Predicted effects of mutations in an antibody Fv against YbeY

The target is the bacterial endoribonuclease YbeY: MGSRSRGNQIAVASAGVRVPLGAKLLRQIVEAVLEKERKSGAMVNLTFLSAGRMRSLHRRAFGRSSLTDVIAFSLAHGGTVVGDIYICPQVARKNAKELGVRFREEIVRLVVHGTLHVLGYDHPEGEARQRSPMWLRQERYVRSLAS

The starting Fv, with its heavy chain (HC) and light chain (LC) each numbered sequentially, is: VH: EVQLQQSGAELVKPGASVKLSCTASGFFLSDYFIHWVKQRPEQGLEWIGRIFGEDGDTKYDPKFQGKATITADTSSNTAYLQLSSLTSEDTAVYYCARDRTLDYWGQGTTLTVSS VL: DIVLTQSQKFMSTSVGDRVSVTCKASQNVYHYLAWYQQKPGQSPKALIYSAALRESGVPDRFTGSGSGTDFTLTISNVQSEDLAEYFCQQYRTVLTTFGGGTKLEIK

Predicted structure:
């Protein structure tokens, strides 16, 4: 009864960086989160950046010189979910090795994390974020989607 | 379905070496971490180490450095635990398990070191 | 090294009761804590990950709670098949460690 256009529109781009998942699967991951959160009509851009481009974005958006793994913007207009998610695969790969998890699992985690931010979920800064409803929601999605 | 099938029980003499196996089905070993865990009857679970199947990267608990060698053969979808210079302290059940949350466990291999 | 302490080595309870198994970490492990059930003669089975999330197929009567250093596995409406030893595990670092275990007896 529904159509894909009344559902969600998800664009995936990677500019010269290696990502351990194909664009189709990445769109399906974002779509799965949006559907479970009962959202339709969302417009989400998912972009994978080099370390240099991510550092530049982090500086422009937040005035910080450090490199980060993910930046998400909620750009909602009225009742419509609109957002951009930027992920640095180089940082994700380093984090995955340090944490002892698969690179593709860490990418899934960052995609889920960014999608929840686009949906308006937030967390306290620092270590308290891991008690938040967002963190547990994130980890449940990762368990099912990173198989 | 995901399964980890371990090799059968071993009875070995002190000073010898043994190589235990853990064969994965339902997933490719190259895509996952395999962990090895020791359990003695009066003691809990002891983490030995783990290997990432793709590149063979290993990490060990310092207590098992020099005692244990973990390897993987992606062509046979099998991980191995080799234990050297066996003593009675090595008598235990040895488990393999998948990923850091140990979501799937093998059935265990009983190793008995006896003269 | 992160030490996990399960102060109760043995616990006895009855069918229908509520019981809580505790696990205390020597350092902050955030939510990187898992719980395992080992029935007599069997290998361990994963119950809880991320301190509070049930693995697929685990009954609702098993709940995990806590964060940081203090964690609890609660079994409500205890059943006879819950006779087992329960272990906590921290995976905050690659050098993962386990608690000493708590044996639950059912009268």
């Amino acid at each position: 009864m529904g159509s894909r256009s009344r559902g969600n529109q998800i664009a995936v781009a990677s500019a010269g960086v290696r990502v351990p998942l194909g664009a189709k699967l990445l769109r399906q991951i974002v779509e799965a989160v949006l559907e479970k959160e009962r959202k339709s009509g969302a417009m989400v851009n998912l972009t994978f950046l080099s370390a240099g481009r991510m550092r530049s974005l982090h500086r422009r958006a937040f005035g910080r010189s450090s490199l980060t793994d993910v930046i998400a913007f909620s750009l909602a207009h009225g009742g419509t979910v609109v957002g951009d998610i930027y992920i640095c695969p180089q940082v994700a790969r380093k984090n995955a090795k340090e944490l002892g998890v698969r690179f593709r699992e860490e990418i899934v985690r960052l995609v889920v994390h960014g999608t929840l931010h686009v949906l308006g979920y937030d967390h306290p800064e620092g270590e308290a974020r891991q008690r938040s409803p967002m963190w547990l929601r994130q980890e449940r999605y990762v368990r099912s989607l990173a198989s | 379905e995901v399964q980890l099938q371990q090799s059968g029980a071993e009875l070995v003499k002190p000073g010898a070496s043994v190589k235990l196996s853990c064969t994965a089905s339902g997933f490719f070993l190259s895509d996952y971490f395999i962990h090895w865990v020791k359990q003695r009857p009066e003691q809990g679970l002891e983490w030995i180490g783990r290997i990432f199947g793709e590149d063979g990267d290993t990490k060990y608990d310092p207590k098992f450095q020099g005692k244990a060698t973990i390897t993987a053969d992606t062509s046979s979808n099998t991980a191995y635990l080799q234990l050297s210079s066996l003593t009675s302290e090595d008598t235990a059940v040895y488990y393999c398990a998948r990923d850091r949350t140990l979501d799937y466990w093998g059935q265990g291999t009983t190793l008995t070191v006896s003269s | 090294d992160i030490v996990l302490t399960q102060s109760q080595k043995f616990m006895s309870t009855s069918v229908g009761d509520r019981v809580s198994v505790t696990c205390k970490a020597s350092q902050n492990v955030y939510h990187y804590l898992a719980w395992y059930q080992q029935k007599p003669g069997q290998s361990p089975k994963a119950l809880i990950y991320s301190a509070a999330l049930r693995e697929s197929g685990v009954p609702d009567r098993f709940t995990g709670s806590g964060s940081g250093t203090d964690f609890t596995l609660t079994i409500s409406n205890v059943q006879s098949e819950d006779l087992a030893e329960y272990f906590c595990q921290q995976y905050r670092t690659v050098l993962t460690t386990f608690g000493g275990g708590t044996k639950l007896e059912i009268k």

None of these antibodies has been made or assayed, and all structures and binding effects are computed.

The first mutant, HC Ser30Ala, has no appreciable predicted effect. Neither serine nor alanine makes steady contact with the target from this CDR-H1 position, and the starting Fv remains the working design.

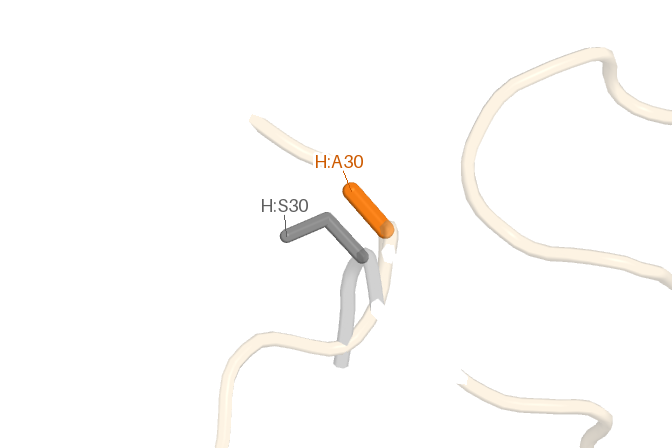
HC Ser30Ala has no target residue near enough to draw; in the close-ups, old side chains are gray, new ones orange and target residues blue. Only one of the repeated predictions is pictured each time, with dashes for its possible hydrogen bonds; some don't hold up in repeat predictions, and the text doesn't count them.

LC Tyr30Trp/Tyr32Leu is predicted to be about neutral and is not kept. In CDR-L1, Trp30 still packs against target Gln130 but loses the tyrosine's packing and hydrogen bond with Glu127. Leu32 gives up marginal contact with target Gln130 and Trp135, and LC His31 also leaves Gln130. These contacts appear dispensable here.

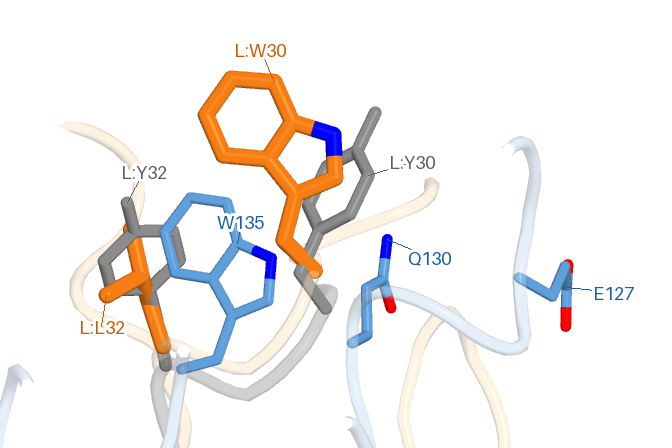
LC Tyr30Trp/Tyr32Leu with target Glu127, Gln130 and Trp135.

HC Arg100Thr/LC Tyr32Arg is predicted to destabilize the complex severely and is discarded. No reliable binding mode emerges, so new contacts cannot be assigned. Threonine may be too short to replace the packing of Arg100, in CDR-H3, against target Val101, and LC Arg32 would add positive charge near an arginine-rich helix. Either mutation could be responsible.

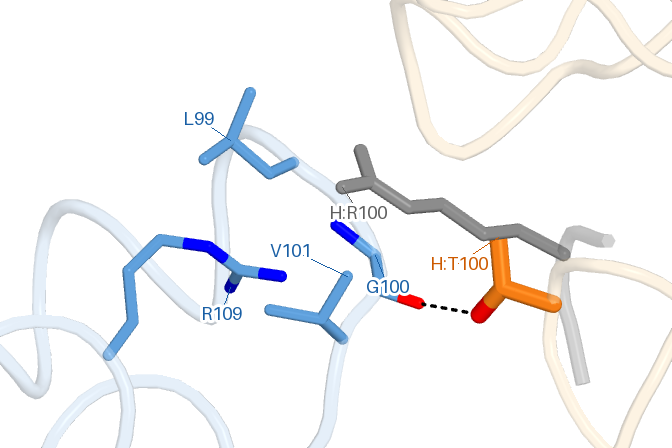
HC Arg100Thr with target Leu99, Gly100, Val101 and Arg109.

For HC Arg50Leu, the predicted effect is positive, and this mutant becomes the working design. Neither residue contacts the target steadily, but elsewhere in CDR-H2, Asp55 gains a salt bridge to target Lys97 and Asp57 packs against the same lysine. Removing a positive charge probably frees this acidic loop to engage it.

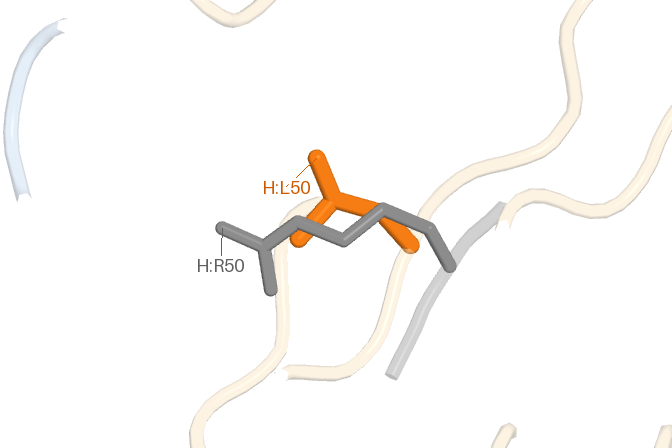
HC Arg50Leu, with no target residue near enough to draw.

HC Tyr32Trp is predicted to stabilize the complex and is carried forward. In CDR-H1, tyrosine both packs against target Arg102 and hydrogen bonds to it, whereas tryptophan only packs. The larger ring may offer the arginine a broader surface for stacking, outweighing the lost bond.

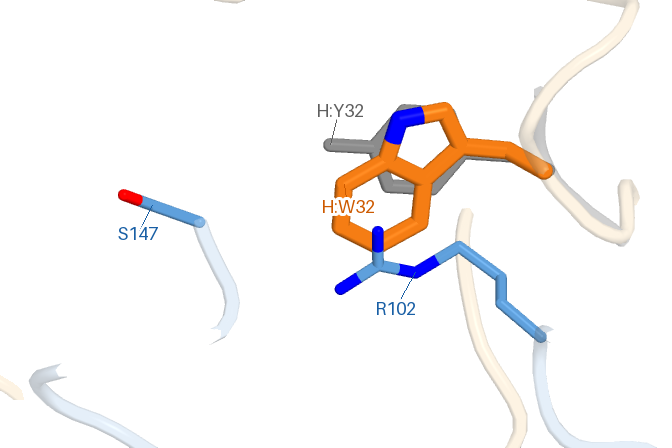
HC Tyr32Trp with target Arg102 and Ser147.

HC Phe52Asp/LC His31Tyr has a positive predicted effect, and both mutations enter the working design. In CDR-H2, Asp52 forms a salt bridge with target Lys97, where phenylalanine had no steady partner. LC Tyr31 extends the histidine's packing on target Trp135 to Gln130, Arg131 and Leu136. LC Tyr30 also gains contact with target Arg131, while LC Ser50 leaves Trp135. Charge pairing and wider packing are both plausible causes, which this mutant alone cannot separate.

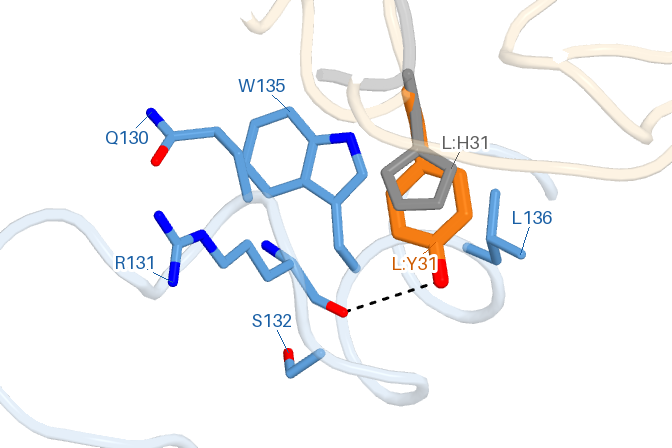
LC His31Tyr with target Gln130, Arg131, Trp135 and Leu136.

With HC Asp31Thr/Asp99Tyr, the predicted effect is negative, and the pair is dropped. HC residue 31 only grazes target Arg102 in either form. In CDR-H3, Tyr99 replaces an aspartate lying close to the like-charged target Glu105, hydrogen bonds to that glutamate, and packs against it and Val101. These apparently better contacts do not explain the result, although losing negative charge against a largely basic surface may contribute.

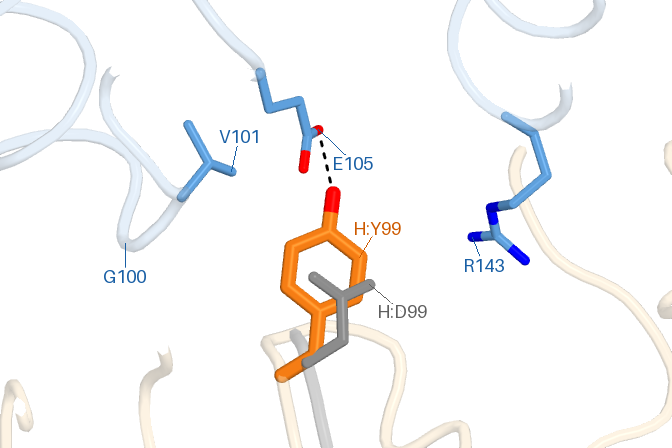
HC Asp99Tyr with target Gly100, Val101, Glu105 and Arg143.

The framework mutation LC Tyr49Lys is predicted to destabilize the complex and is not retained. Lysine still packs against target Arg143, but it puts a positive charge where an aromatic ring met the arginine. HC Thr101 loses its hydrogen bond to Arg143, and LC Tyr30 and Tyr32 lose their packing on target Arg131 and Gln130, respectively. The tyrosine may help seat the surrounding loops.

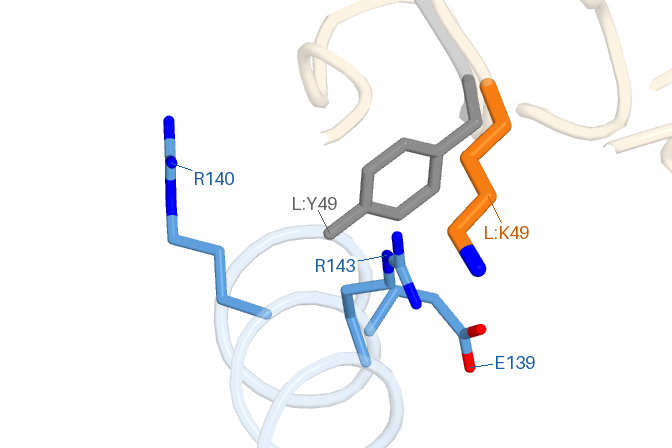
LC Tyr49Lys with target Glu139, Arg140 and Arg143.

A large negative effect is predicted for LC Leu53Arg, which is set aside. In CDR-L2, leucine packs against target Glu139 and Arg140, whereas arginine loses this packing and brings a like charge close to Arg140. Contacts also shift elsewhere, with LC Tyr31 leaving target Trp135 and its neighbors leaving Arg131 and Gln130. New contacts with target Arg93, Glu98 and Glu127 do not compensate. Lost packing and repulsion are the likely causes.

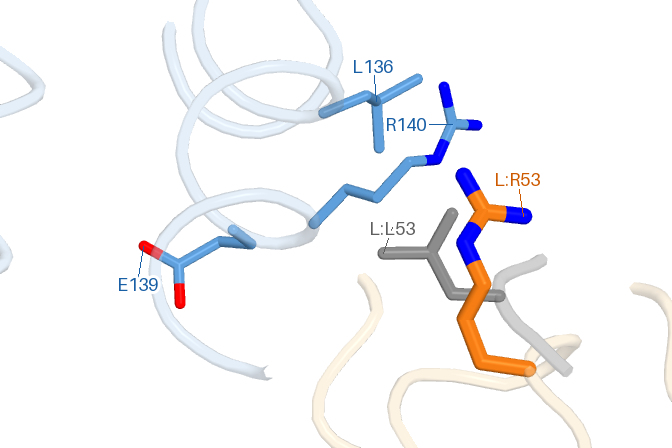
LC Leu53Arg with target Leu136, Glu139 and Arg140.

The reversion LC Tyr31His leaves predicted stability about the same, and Tyr31 stays. Histidine packs only against target Trp135, and the flanking LC tyrosines lose contact with target Arg131 and Gln130, while LC Val94 gains packing on target Leu99. Because this mutant retains HC Asp52, it suggests that the aspartate supplies most of the earlier pair's benefit.

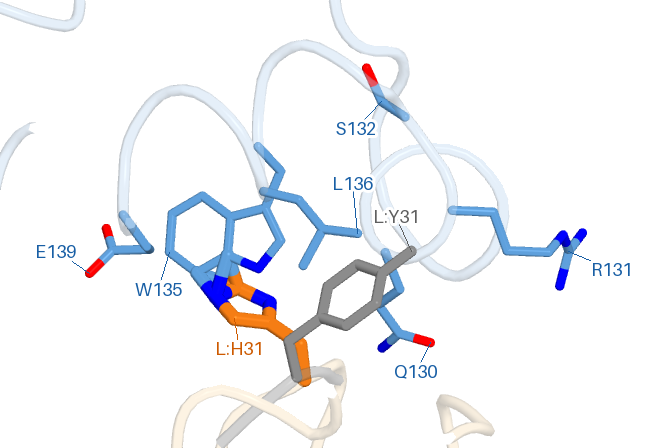
LC Tyr31His with target Gln130, Arg131, Trp135 and Leu136.

HC Asp99Trp/LC Tyr49Asn is predicted to be strongly destabilizing and is rejected. The complex cannot be modelled reliably. Tryptophan may crowd the space beside target Glu105, and asparagine removes the ring that lies against target Arg143. Each position also figures in an earlier unfavorable mutant, but their contributions here are unresolved.

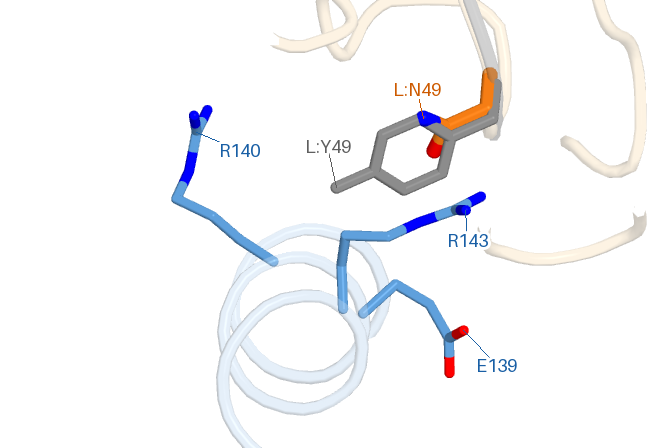
LC Tyr49Asn, superimposed on the working design's pose, with target Glu139, Arg140 and Arg143.

Little change is predicted for LC Tyr32Asn, and the working design stands. The tyrosine now packs against target Gln130 and Trp135, while asparagine makes no steady contact. As the earlier leucine substitution also suggests, this ring seems to add little.

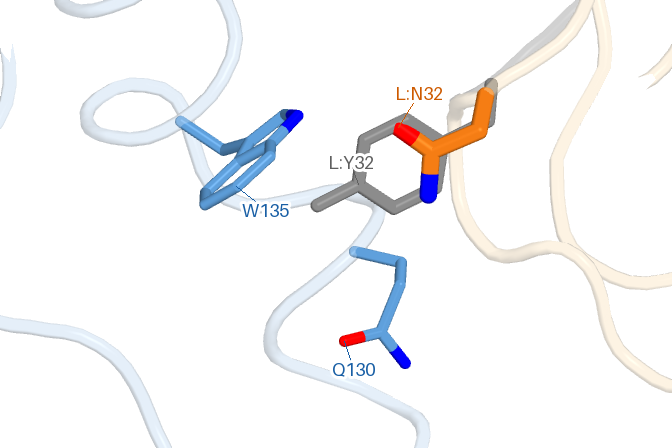
LC Tyr32Asn with target Gln130 and Trp135.

For LC Leu53Phe/Arg92Gln, the predicted effect is negative, and neither mutation is kept. Phe53 maintains contact with target Arg140 but exchanges Glu139 for Leu136. LC residue 92, in CDR-L3, only brushes target Leu99 before and after. HC Asp99 gains a salt bridge to target Arg143, while LC Tyr30 and Tyr32 lose packing on target Arg131 and Gln130. The ring may fit this helix less well than leucine, though a cost from Gln92 cannot be excluded.

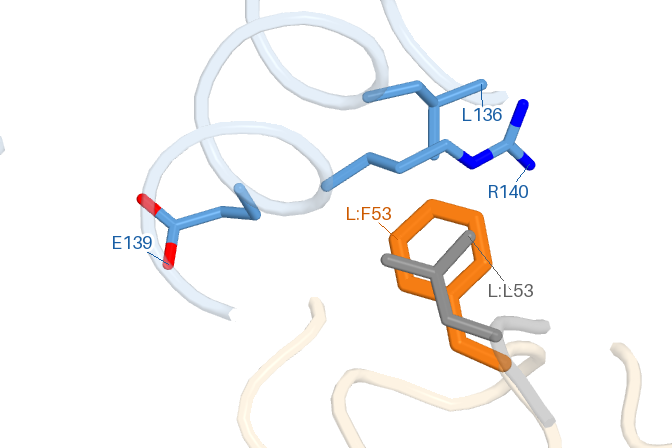
LC Leu53Phe with target Leu136, Glu139 and Arg140.

LC Val94Ala is essentially neutral in the prediction and is not adopted. Valine in CDR-L3 lightly touches target Glu98, Leu99 and Gly100. The smaller alanine allows a hydrogen bond between its backbone and that of Glu98, with no evident net benefit.

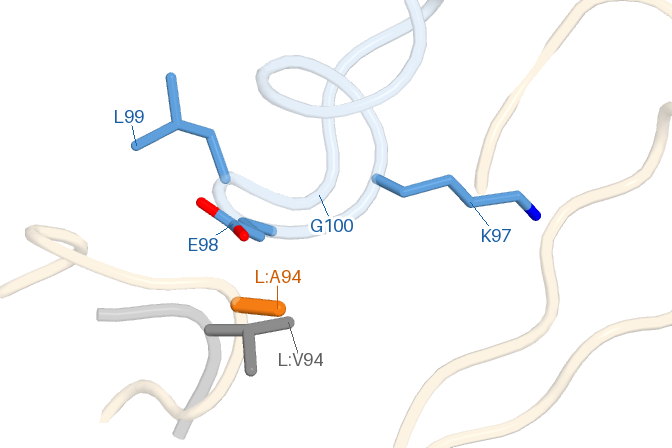
LC Val94Ala with target Lys97, Glu98, Leu99 and Gly100.

HC Arg100Ile/LC Glu55Asp is predicted to destabilize the complex sharply and is discarded. Ile100 removes the like charge near target Arg109 but only skims Leu99, Gly100 and Val101, losing the arginine's firmer packing on Val101. In CDR-L2, Asp55 preserves the salt bridge to target Arg143, and LC Ser50 gains contact with target Glu139. Lost packing at HC position 100 would fit both mutants that replace this arginine, but neither changes it alone.

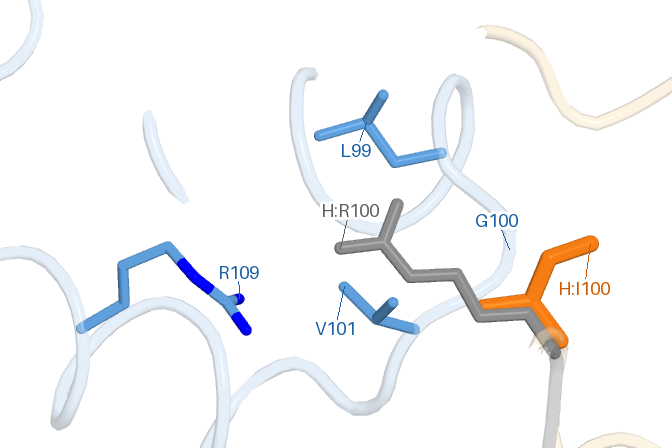
HC Arg100Ile with target Leu99, Gly100, Val101 and Arg109.

The best design overall carries HC Tyr32Trp/Arg50Leu/Phe52Asp and LC His31Tyr. Its interface is modelled with confidence, and its predicted binding is far better than that of the starting Fv. Its sequence is: VH: EVQLQQSGAELVKPGASVKLSCTASGFFLSDWFIHWVKQRPEQGLEWIGLIDGEDGDTKYDPKFQGKATITADTSSNTAYLQLSSLTSEDTAVYYCARDRTLDYWGQGTTLTVSS VL: DIVLTQSQKFMSTSVGDRVSVTCKASQNVYYYLAWYQQKPGQSPKALIYSAALRESGVPDRFTGSGSGTDFTLTISNVQSEDLAEYFCQQYRTVLTTFGGGTKLEIK

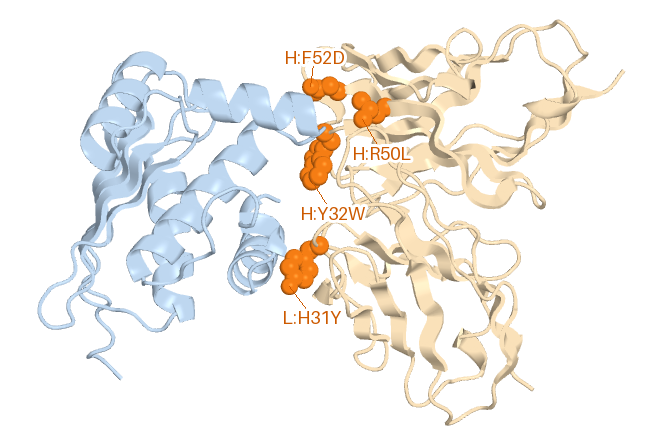
The final complex, with the target in pale blue, the Fv in pale orange and the side chains that differ from the start as orange spheres.

Against YbeY, the predictions favor acidic and aromatic side chains facing the target's basic residues. In CDR-H2, HC Asp52, Asp55 and Asp57 pair with target Lys97 and HC Glu54 with Arg93, with leucine preferred to arginine at HC position 50. Target Arg102 suits the rings of HC Trp32 and Phe33, the latter also covering Gly100 and Val101. Target Arg143 takes an aromatic ring from LC Tyr49, a hydrogen bond from HC Thr101, and salt bridges from HC Asp103 and LC Glu55. Leucine is the favored residue at LC position 53, against target Glu139 and Arg140.

The CDR-L1 tyrosines cover target Gln130, Arg131, Trp135 and Leu136, but this region tolerates several substitutions. The predictions argue against positive charge at LC positions 49 and 53. They also argue against large aromatics in place of HC Asp99 and short, branched residues in place of HC Arg100, despite the like charges near both, although that evidence comes only from double mutants.